Side-chain changes in a nanobody against molybdopterin synthase

The target was the catalytic subunit of bacterial molybdopterin synthase, an enzyme of molybdenum cofactor biosynthesis. Its site included helical residues from P49 to N57 and R109 to E113, the loop residues H47, V114 and P115, and strands bearing Y44, H75 and I116 to K118.

Target sequence: MIELTEKPIEVEKVLQSVFTKKAGGVVHFVGTVREEDGIEGLDYECHTPMAEKVIRNIIQLASKKWPLQKVSVAHRYGWIPLGEAAVIVAVSSAHRKEAFEACSYLIDRIKEEVPIWKSNRERVSAKSDLFRLAGRSER

Starting nanobody: EVKLVESGGGLVQPGGSLRLSCAASGSISSLNFLGWYRQTPGKQRDLVADITKGGISGYGDSVKGRFTISRDNTKNTVYLQMNSLKPEDTAVYYCYGGRYMEVPYWGQGTQVTVSS

Here is the predicted structure of the unmutated complex.
Amino acid sequence: MIELTEKPIEVEKVLQSVFTKKAGGVVHFVGTVREEDGIEGLDYECHTPMAEKVIRNIIQLASKKWPLQKVSVAHRYGWIPLGEAAVIVAVSSAHRKEAFEACSYLIDRIKEEVPIWKSNRERVSAKSDLFRLAGRSER
Amino acid sequence: EVKLVESGGGLVQPGGSLRLSCAASGSISSLNFLGWYRQTPGKQRDLVADITKGGISGYGDSVKGRFTISRDNTKNTVYLQMNSLKPEDTAVYYCYGGRYMEVPYWGQGTQVTVSS
């Protein structure tokens, strides 16, 4: 199951989504927005159709490498307050070793490929500065 | 770190083709995704195409089937092949690239004008 959302991630729901009677190992990873430079949160943009496509491919690859029961990924974008979850990866398998290995693989691959990025306080300006510097009413 | 410079824009007649290039000052293999946006003055930016480090590509609906994105790590360059161009493709095209949940890099933009 894949969820891309601007709302707070329902962490309990994601975790419950991977429980099965045949799975004795459940592993999850929660990535949070951490405090830097006294900010209250960070704003993220997402190419949602592409991010979903990429995450689906990563899950498919993991399922070929390990005998997994269920996999769920939820990723938040938009405004994310400090300390709130940005991503959760949940994996179940018959035994814990496969769940640990697959969960680690999934988050590593998400960090390598998923097109979610920080709304740039500085780099938004490449587009905004062009409009401002050109003297257009954008400002 | 990474600086992106677009080239290949210009004036072309409807039905024509152009190839945009985006040259990077650092290795593009260090970026998780690269792509192209376009913007017409007074409008919000429009996603044209992007491609992941693993080679998965995506396209905006208005360009699907006409545009192709590719990357060449040996030349440190991303390309946008634009075929069957229409007047509504007229815009400034921006290259962008980034790493997961970091501020992306943006190019300066290159003008594409499709006009009789």
């Amino acid at each position: 199951m894949i969820e891309l959302t601007e709302k707070p991630i329902e962490v309990e729901k994601v975790l419950q989504s991977v429980f099965t009677k045949k799975a004795g190992g459940v592993v999850h990873f929660v990535g949070t927005v951490r405090e830097e430079d006294g900010i209250e949160g960070l704003d993220y943009e997402c190419h949602t159709p592409m991010a979903e496509k990429v995450i689906r491919n990563i899950i498919q690859l993991a399922s070929k490498k390990w005998p997994l029961q269920k996999v769920s990924v939820a990723h938040r974008y938009g405004w994310i307050p400090l300390g709130e979850a940005a991503v959760i990866v949940a994996v179940s398998s018959a035994h814990r070793k496969e769940a640990f290995e697959a969960c680690s693989y999934l988050i590593d691959r998400i960090k390598e490929e998923v097109p979610i990025w920080k709304s740039n306080r500085e780099r938004v300006s490449a587009k905004s500065d062009l409009f401002r510097l050109a003297g257009r009413s954008e400002r | 770190e990474v600086k992106l410079v677009e080239s290949g824009g210009g004036l072309v007649q409807p039905g024509g083709s152009l190839r945009l290039s985006c040259a990077a000052s650092g290795s593009i293999s260090s970026l998780n995704f690269l792509g192209w946006y376009r913007q017409t003055p007074g409008k919000q930016r429009d996603l044209v195409a992007d491609i992941t480090k693993g080679g998965i590509s995506g396209y905006g609906d208005s360009v699907k089937g006409r545009f192709t994105i590719s990357r060449d790590n040996t030349k440190n360059t991303v390309y946008l092949q634009m075929n069957s161009l229409k007047p509504e493709d007229t815009a400034v095209y921006y290259c962008y690239g980034g790493r997961y949940m970091e501020v992306p890099y943006w190019g300066q933009g290159t003008q594409v004008t499709v006009s009789s």

All structures and binding outcomes here were computed rather than measured. Numbering runs sequentially along each chain, without an antibody scheme. Each mutant was built on the best design so far, called the reference, and compared with it.

The first mutant was Y100→Q/M101→L, in CDR3. Y100 had hydrogen-bonded to target H75 and packed against it and I110, K111 and V114. M101 had touched target Y44 and H75 and paired its backbone with I116. Predicted binding was far worse, and the mutant was dropped. No reliable bound arrangement emerged, so its contacts could not be read, though losing the large tyrosine ring was a plausible cause.

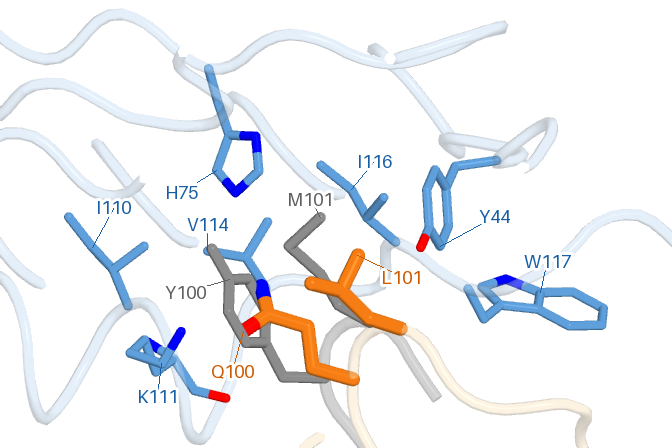
Y100→Q/M101→L near target Y44, H75, I110 and I116, with old side chains gray, new ones orange and target residues blue. Each close-up shows one of several predicted models, with close polar atoms joined by dashes; the text follows the consensus of the predictions, so the two can differ.

In CDR2, T52→V/K53→R changed a threonine that grazed target M50, V54 and E113 and a lysine that grazed target E112. The model suggested higher affinity, and this became the reference. V52 packed against all three of the threonine's neighbors, while R53 only brushed E112 and E113. Exchanging a hydroxyl for a methyl probably suited the nonpolar M50 and V54, although the two replacements were not tested separately.

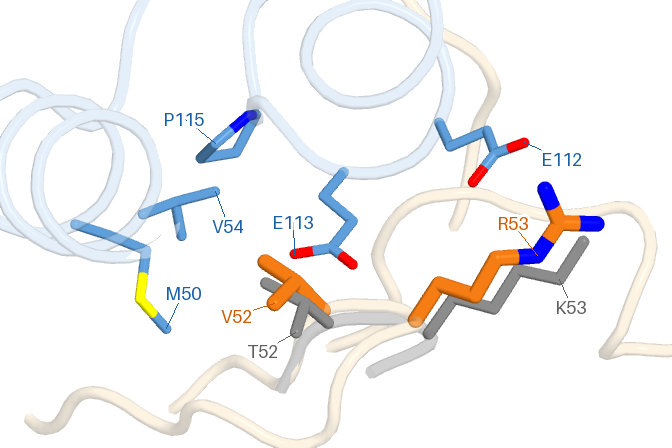
T52→V/K53→R beside target M50, V54, E112 and E113.

G54→S/G58→Y gave side chains to two CDR2 glycines, which had scarcely reached target E113 and M50, respectively. The computed call was better binding, and both replacements were carried forward. S54 hydrogen-bonded to E113 through its side chain and backbone, and Y58 lay against target H47, P49 and M50. Either the polar pairing or the newly covered surface could have supplied the gain.

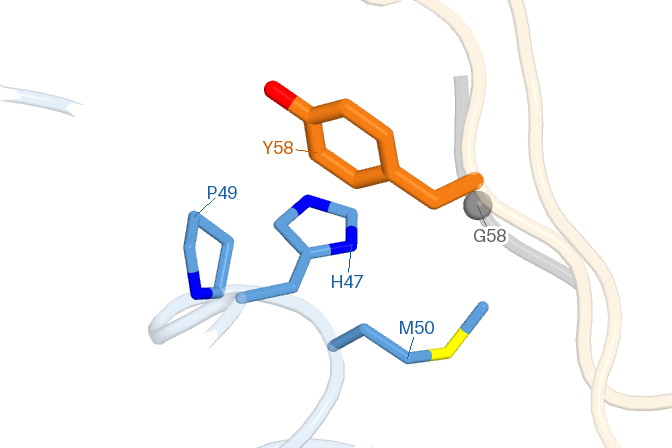
G58→Y with target H47, P49 and M50.

Y100→F/V103→A removed the hydroxyl that bonded to target H75 and shortened a CDR3 valine resting on target K118. When evaluated, the pair hurt predicted binding and was discarded. F100 kept the tyrosine's packing but lacked its hydrogen bond, and A103 hardly reached K118. Both losses may have mattered.

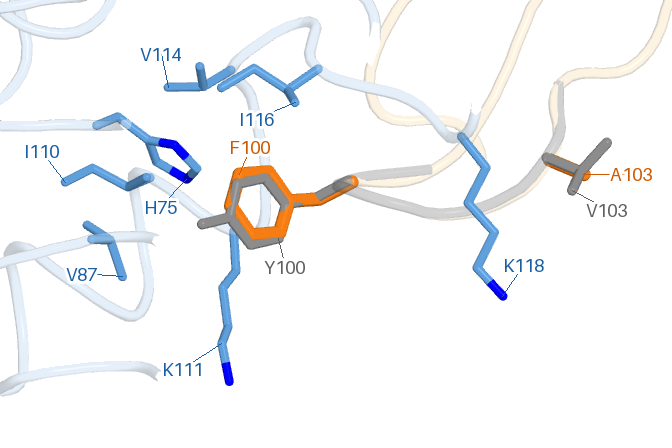
Y100→F/V103→A among target H75, I110, K111, V114 and K118.

Y100→L/E102→Q put an aliphatic side chain in place of the ring against target H75 and I110, and neutralized a CDR3 glutamate whose backbone paired with target K118. This made modelled binding far weaker, and the reference stood. No dependable complex was obtained. Since glutamine could in principle make the same backbone bond, suspicion fell mainly on the leucine.

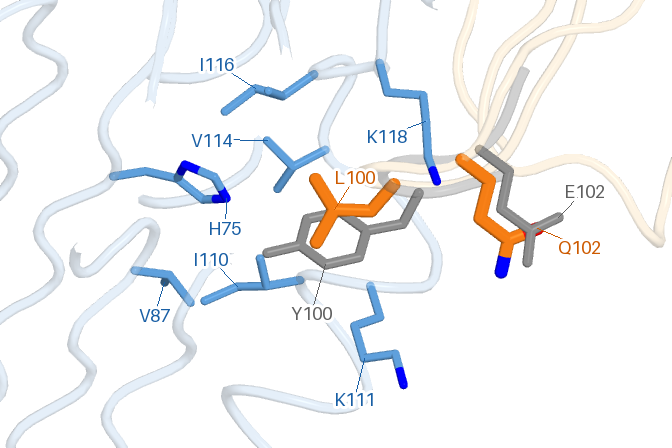
Y100→L/E102→Q near target H75, I110, V114 and K118.

Y58→S/M101→W shrank the residue covering target H47, P49 and M50 and enlarged the one lying against target Y44, H75 and I116. This variant was predicted to bind far worse and was set aside. S58 retained only M50. W101 kept the methionine's contacts, reached target A86 and hydrogen-bonded to Y44. Those additions evidently did not offset the uncovered CDR2 patch, a poor fit of the bulky indole, or both.

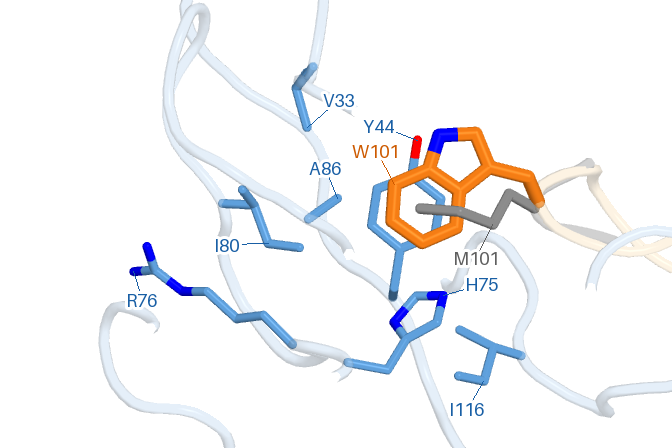
M101→W among target Y44, H75, A86 and I116.

N32→A trimmed a CDR1 asparagine that, in the reference, hydrogen-bonded to the backbone of target K111 and E112 and packed against E112 and E113. The model put affinity higher than before, and the alanine joined the reference. A32 touched only E113, so the contacts did not explain the gain. Perhaps the asparagine's bonds had not repaid the cost of stripping water from its amide.

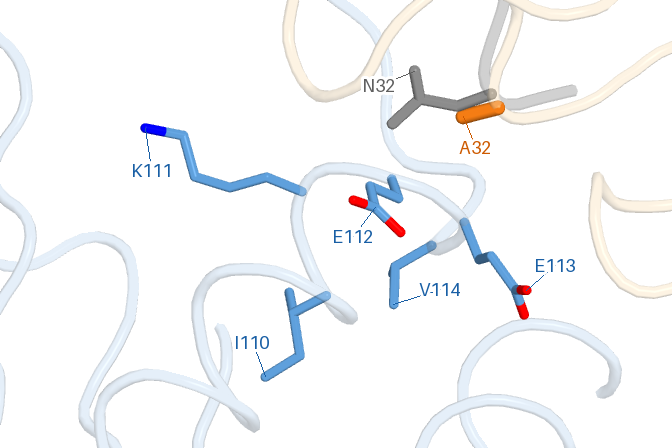
N32→A beside target K111, E112 and E113.

R53→P/Y58→K replaced the CDR2 arginine resting on target E113 and the tyrosine over target H47, P49 and M50. The predicted call was far worse, and neither was kept. P53 still touched E113, but K58 reached only M50. Binder D50 gained contact with M50, while binder L47, V52 and I56 lost target H47, E113 and M50, respectively. Proline may have distorted the loop, and lysine was probably a poor substitute for a flat ring.

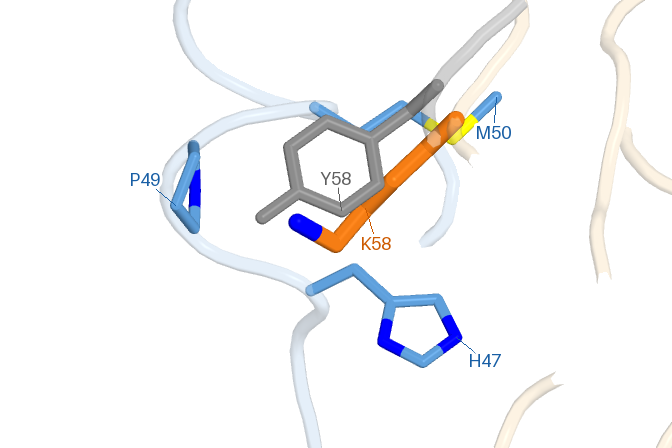
Y58→K with target H47, P49 and M50.

F33→Y/Y100→V added a hydroxyl to the CDR1 ring on target P115 and W117, and shortened the residue that reached target H75 and I110. In the computed evaluation this hurt binding badly, leaving the reference unchanged. Y33 kept its partners, and binder Y96 gained contact with W117. V100, however, lost H75 and I110 and sat against K111 through V114, while binder M101 lost its packing on I116. Valine appeared too short to occupy the tyrosine's place.

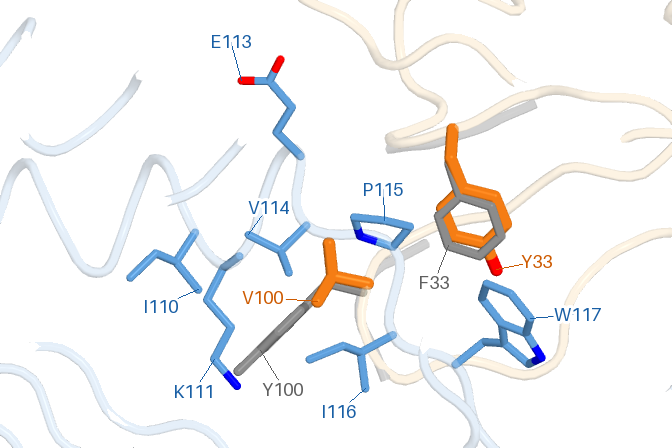
F33→Y/Y100→V near target I110, K111, V114, P115 and W117.

M101→L, on its own, changed the side chain against target Y44, H75 and I116. It made predicted binding essentially no different, so methionine stayed. L101 lost H75 but kept Y44, I116 and the backbone pairing. A similarly sized hydrophobic residue seemed sufficient, which pointed to Y100→Q as the likelier problem in the first mutant, although the background had since changed.

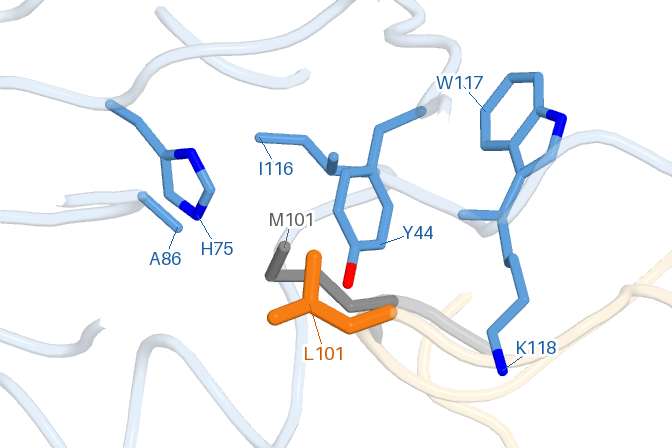
M101→L beside target Y44, H75 and I116.

V52→Y/S54→N enlarged the valine packed on target M50, V54 and E113 and the serine bonded to E113. The variant was expected to bind far worse and was not retained. Y52 kept M50 and V54 but traded E113 for P115. N54 still hydrogen-bonded to E113, though no longer through its backbone, and binder R53 shifted from E113 to E112. The added bulk probably nudged CDR2 out of its close fit.

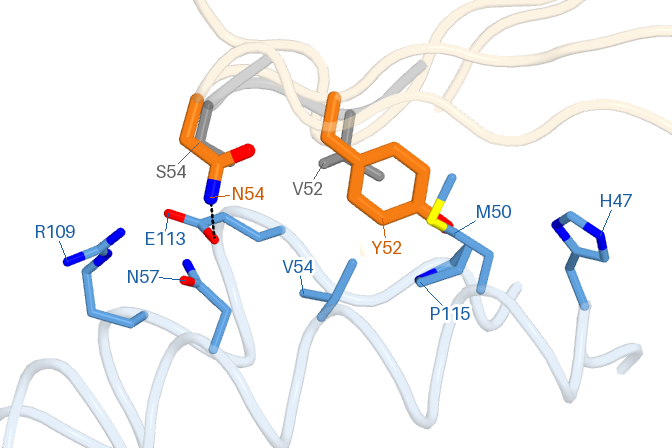
V52→Y/S54→N near target M50, V54, E113 and P115.

D50→N/Y100→V altered the CDR2 aspartate hydrogen-bonded to target H47 and the tyrosine hydrogen-bonded to target H75. Modelled affinity fell far below that of the reference, which remained in place. N50 lost the H47 bond and touched target M50 instead. V100 again missed H75 and I110, and binder M101 again lost its packing on I116. The valine might have accounted for the drop alone, so the aspartate's value remained uncertain.

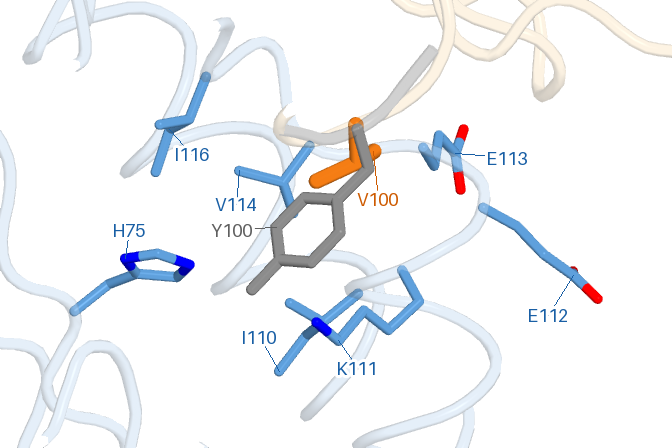
Y100→V with target H75, I110 and K111 through V114.

A32→K/E102→I lengthened the alanine touching target E113 and replaced the glutamate whose backbone paired with target K118. The computed verdict was far worse binding, and the mutant was dropped. K32 formed a salt bridge with target E112, I102 kept the backbone bond, and binder F33 gained target V114. But R53 lost its packing on E113, S54 its backbone bond to E113, and Y100 its contact with V114. The long lysine may have displaced its neighbors, though losing the negative charge near K118 could also have contributed.

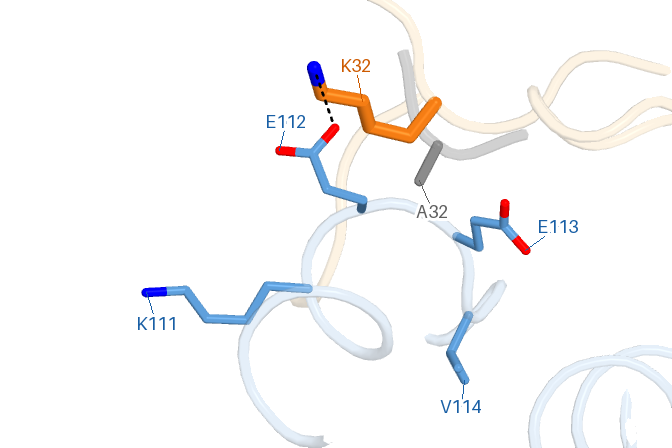
A32→K beside target K111, E112, E113 and V114.

M101→Y placed a ring where methionine met target Y44, H75 and I116. It hurt predicted binding and was not adopted. Y101 preserved those contacts and the backbone pairing and added target A86, so the contacts offered no clear explanation. Together with the leucine and tryptophan mutants, it suggested that this spot preferred moderate aliphatic bulk to a rigid ring.

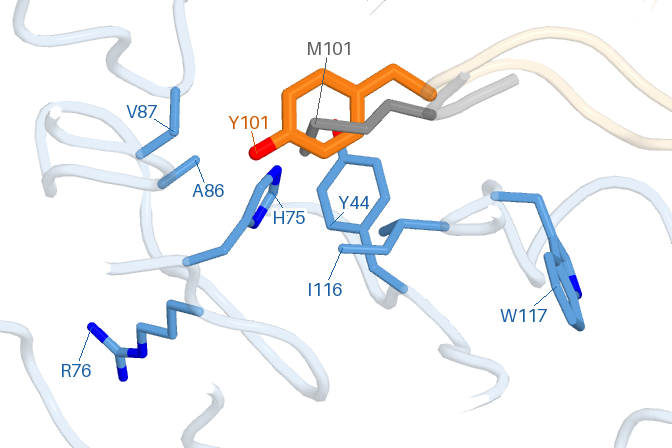
M101→Y among target Y44, H75, A86 and I116.

F33→Y, alone, added a hydroxyl to the ring lying on target P115 and W117. Computed binding was about the same, and phenylalanine stayed. Y33 held the same partners, while binder R53 gained target E112 and binder Y96 gained W117. The hydroxyl seemed harmless, implicating the valine in the earlier F33→Y/Y100→V mutant.

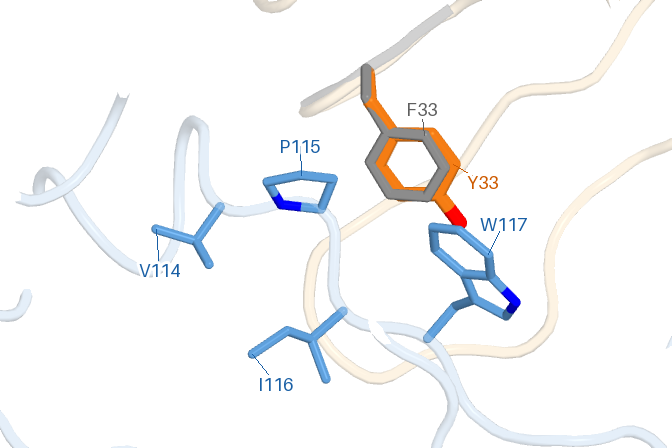
F33→Y near target P115 and W117.

The best design overall carried N32→A/T52→V/K53→R/G54→S/G58→Y. It was predicted to bind far better than the starting nanobody, with a confidently modelled interface.

Final nanobody: EVKLVESGGGLVQPGGSLRLSCAASGSISSLAFLGWYRQTPGKQRDLVADIVRSGISYYGDSVKGRFTISRDNTKNTVYLQMNSLKPEDTAVYYCYGGRYMEVPYWGQGTQVTVSS

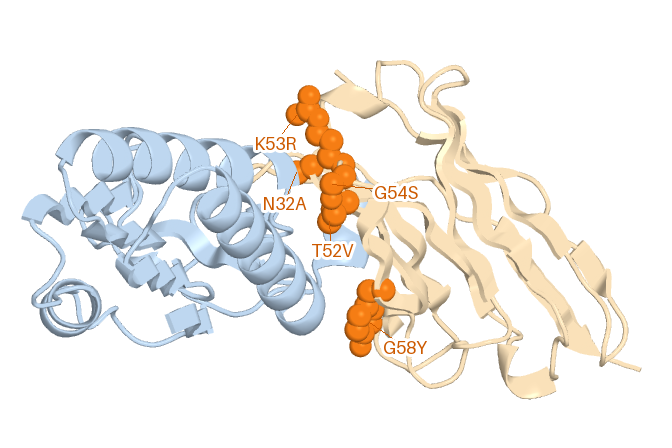
The final complex, with the target pale blue, the nanobody pale orange and side chains that differ from the start as orange spheres.

For this target, the predictions favored tyrosine at binder position 100, packed against target I110 and V114 and bonded to H75. Every mutant lacking it fared worse, though each carried a second replacement. Position 101 suited methionine or leucine over an aromatic residue, with the backbone of 101 and 102 paired to target I116 and K118. Position 33 accepted phenylalanine or tyrosine over target P115 and W117, while position 32 did best with alanine.

In CDR2, the favored combination was a compact hydrophobic residue at 52 against target M50 and V54, arginine at 53 and a small hydrogen-bonding residue at 54 beside E113, and an aromatic ring at 58 over H47, P49 and M50. These were only varied in pairs, so their individual shares were unresolved. The best design also retained binder D50 bonded to target H47, and binder I56 and S57 against the helix bearing target K53. The predictions argued against removing the rings at 58 and 100 or crowding 32, 52, 54 and 101, even when a larger residue offered a new hydrogen bond or salt bridge.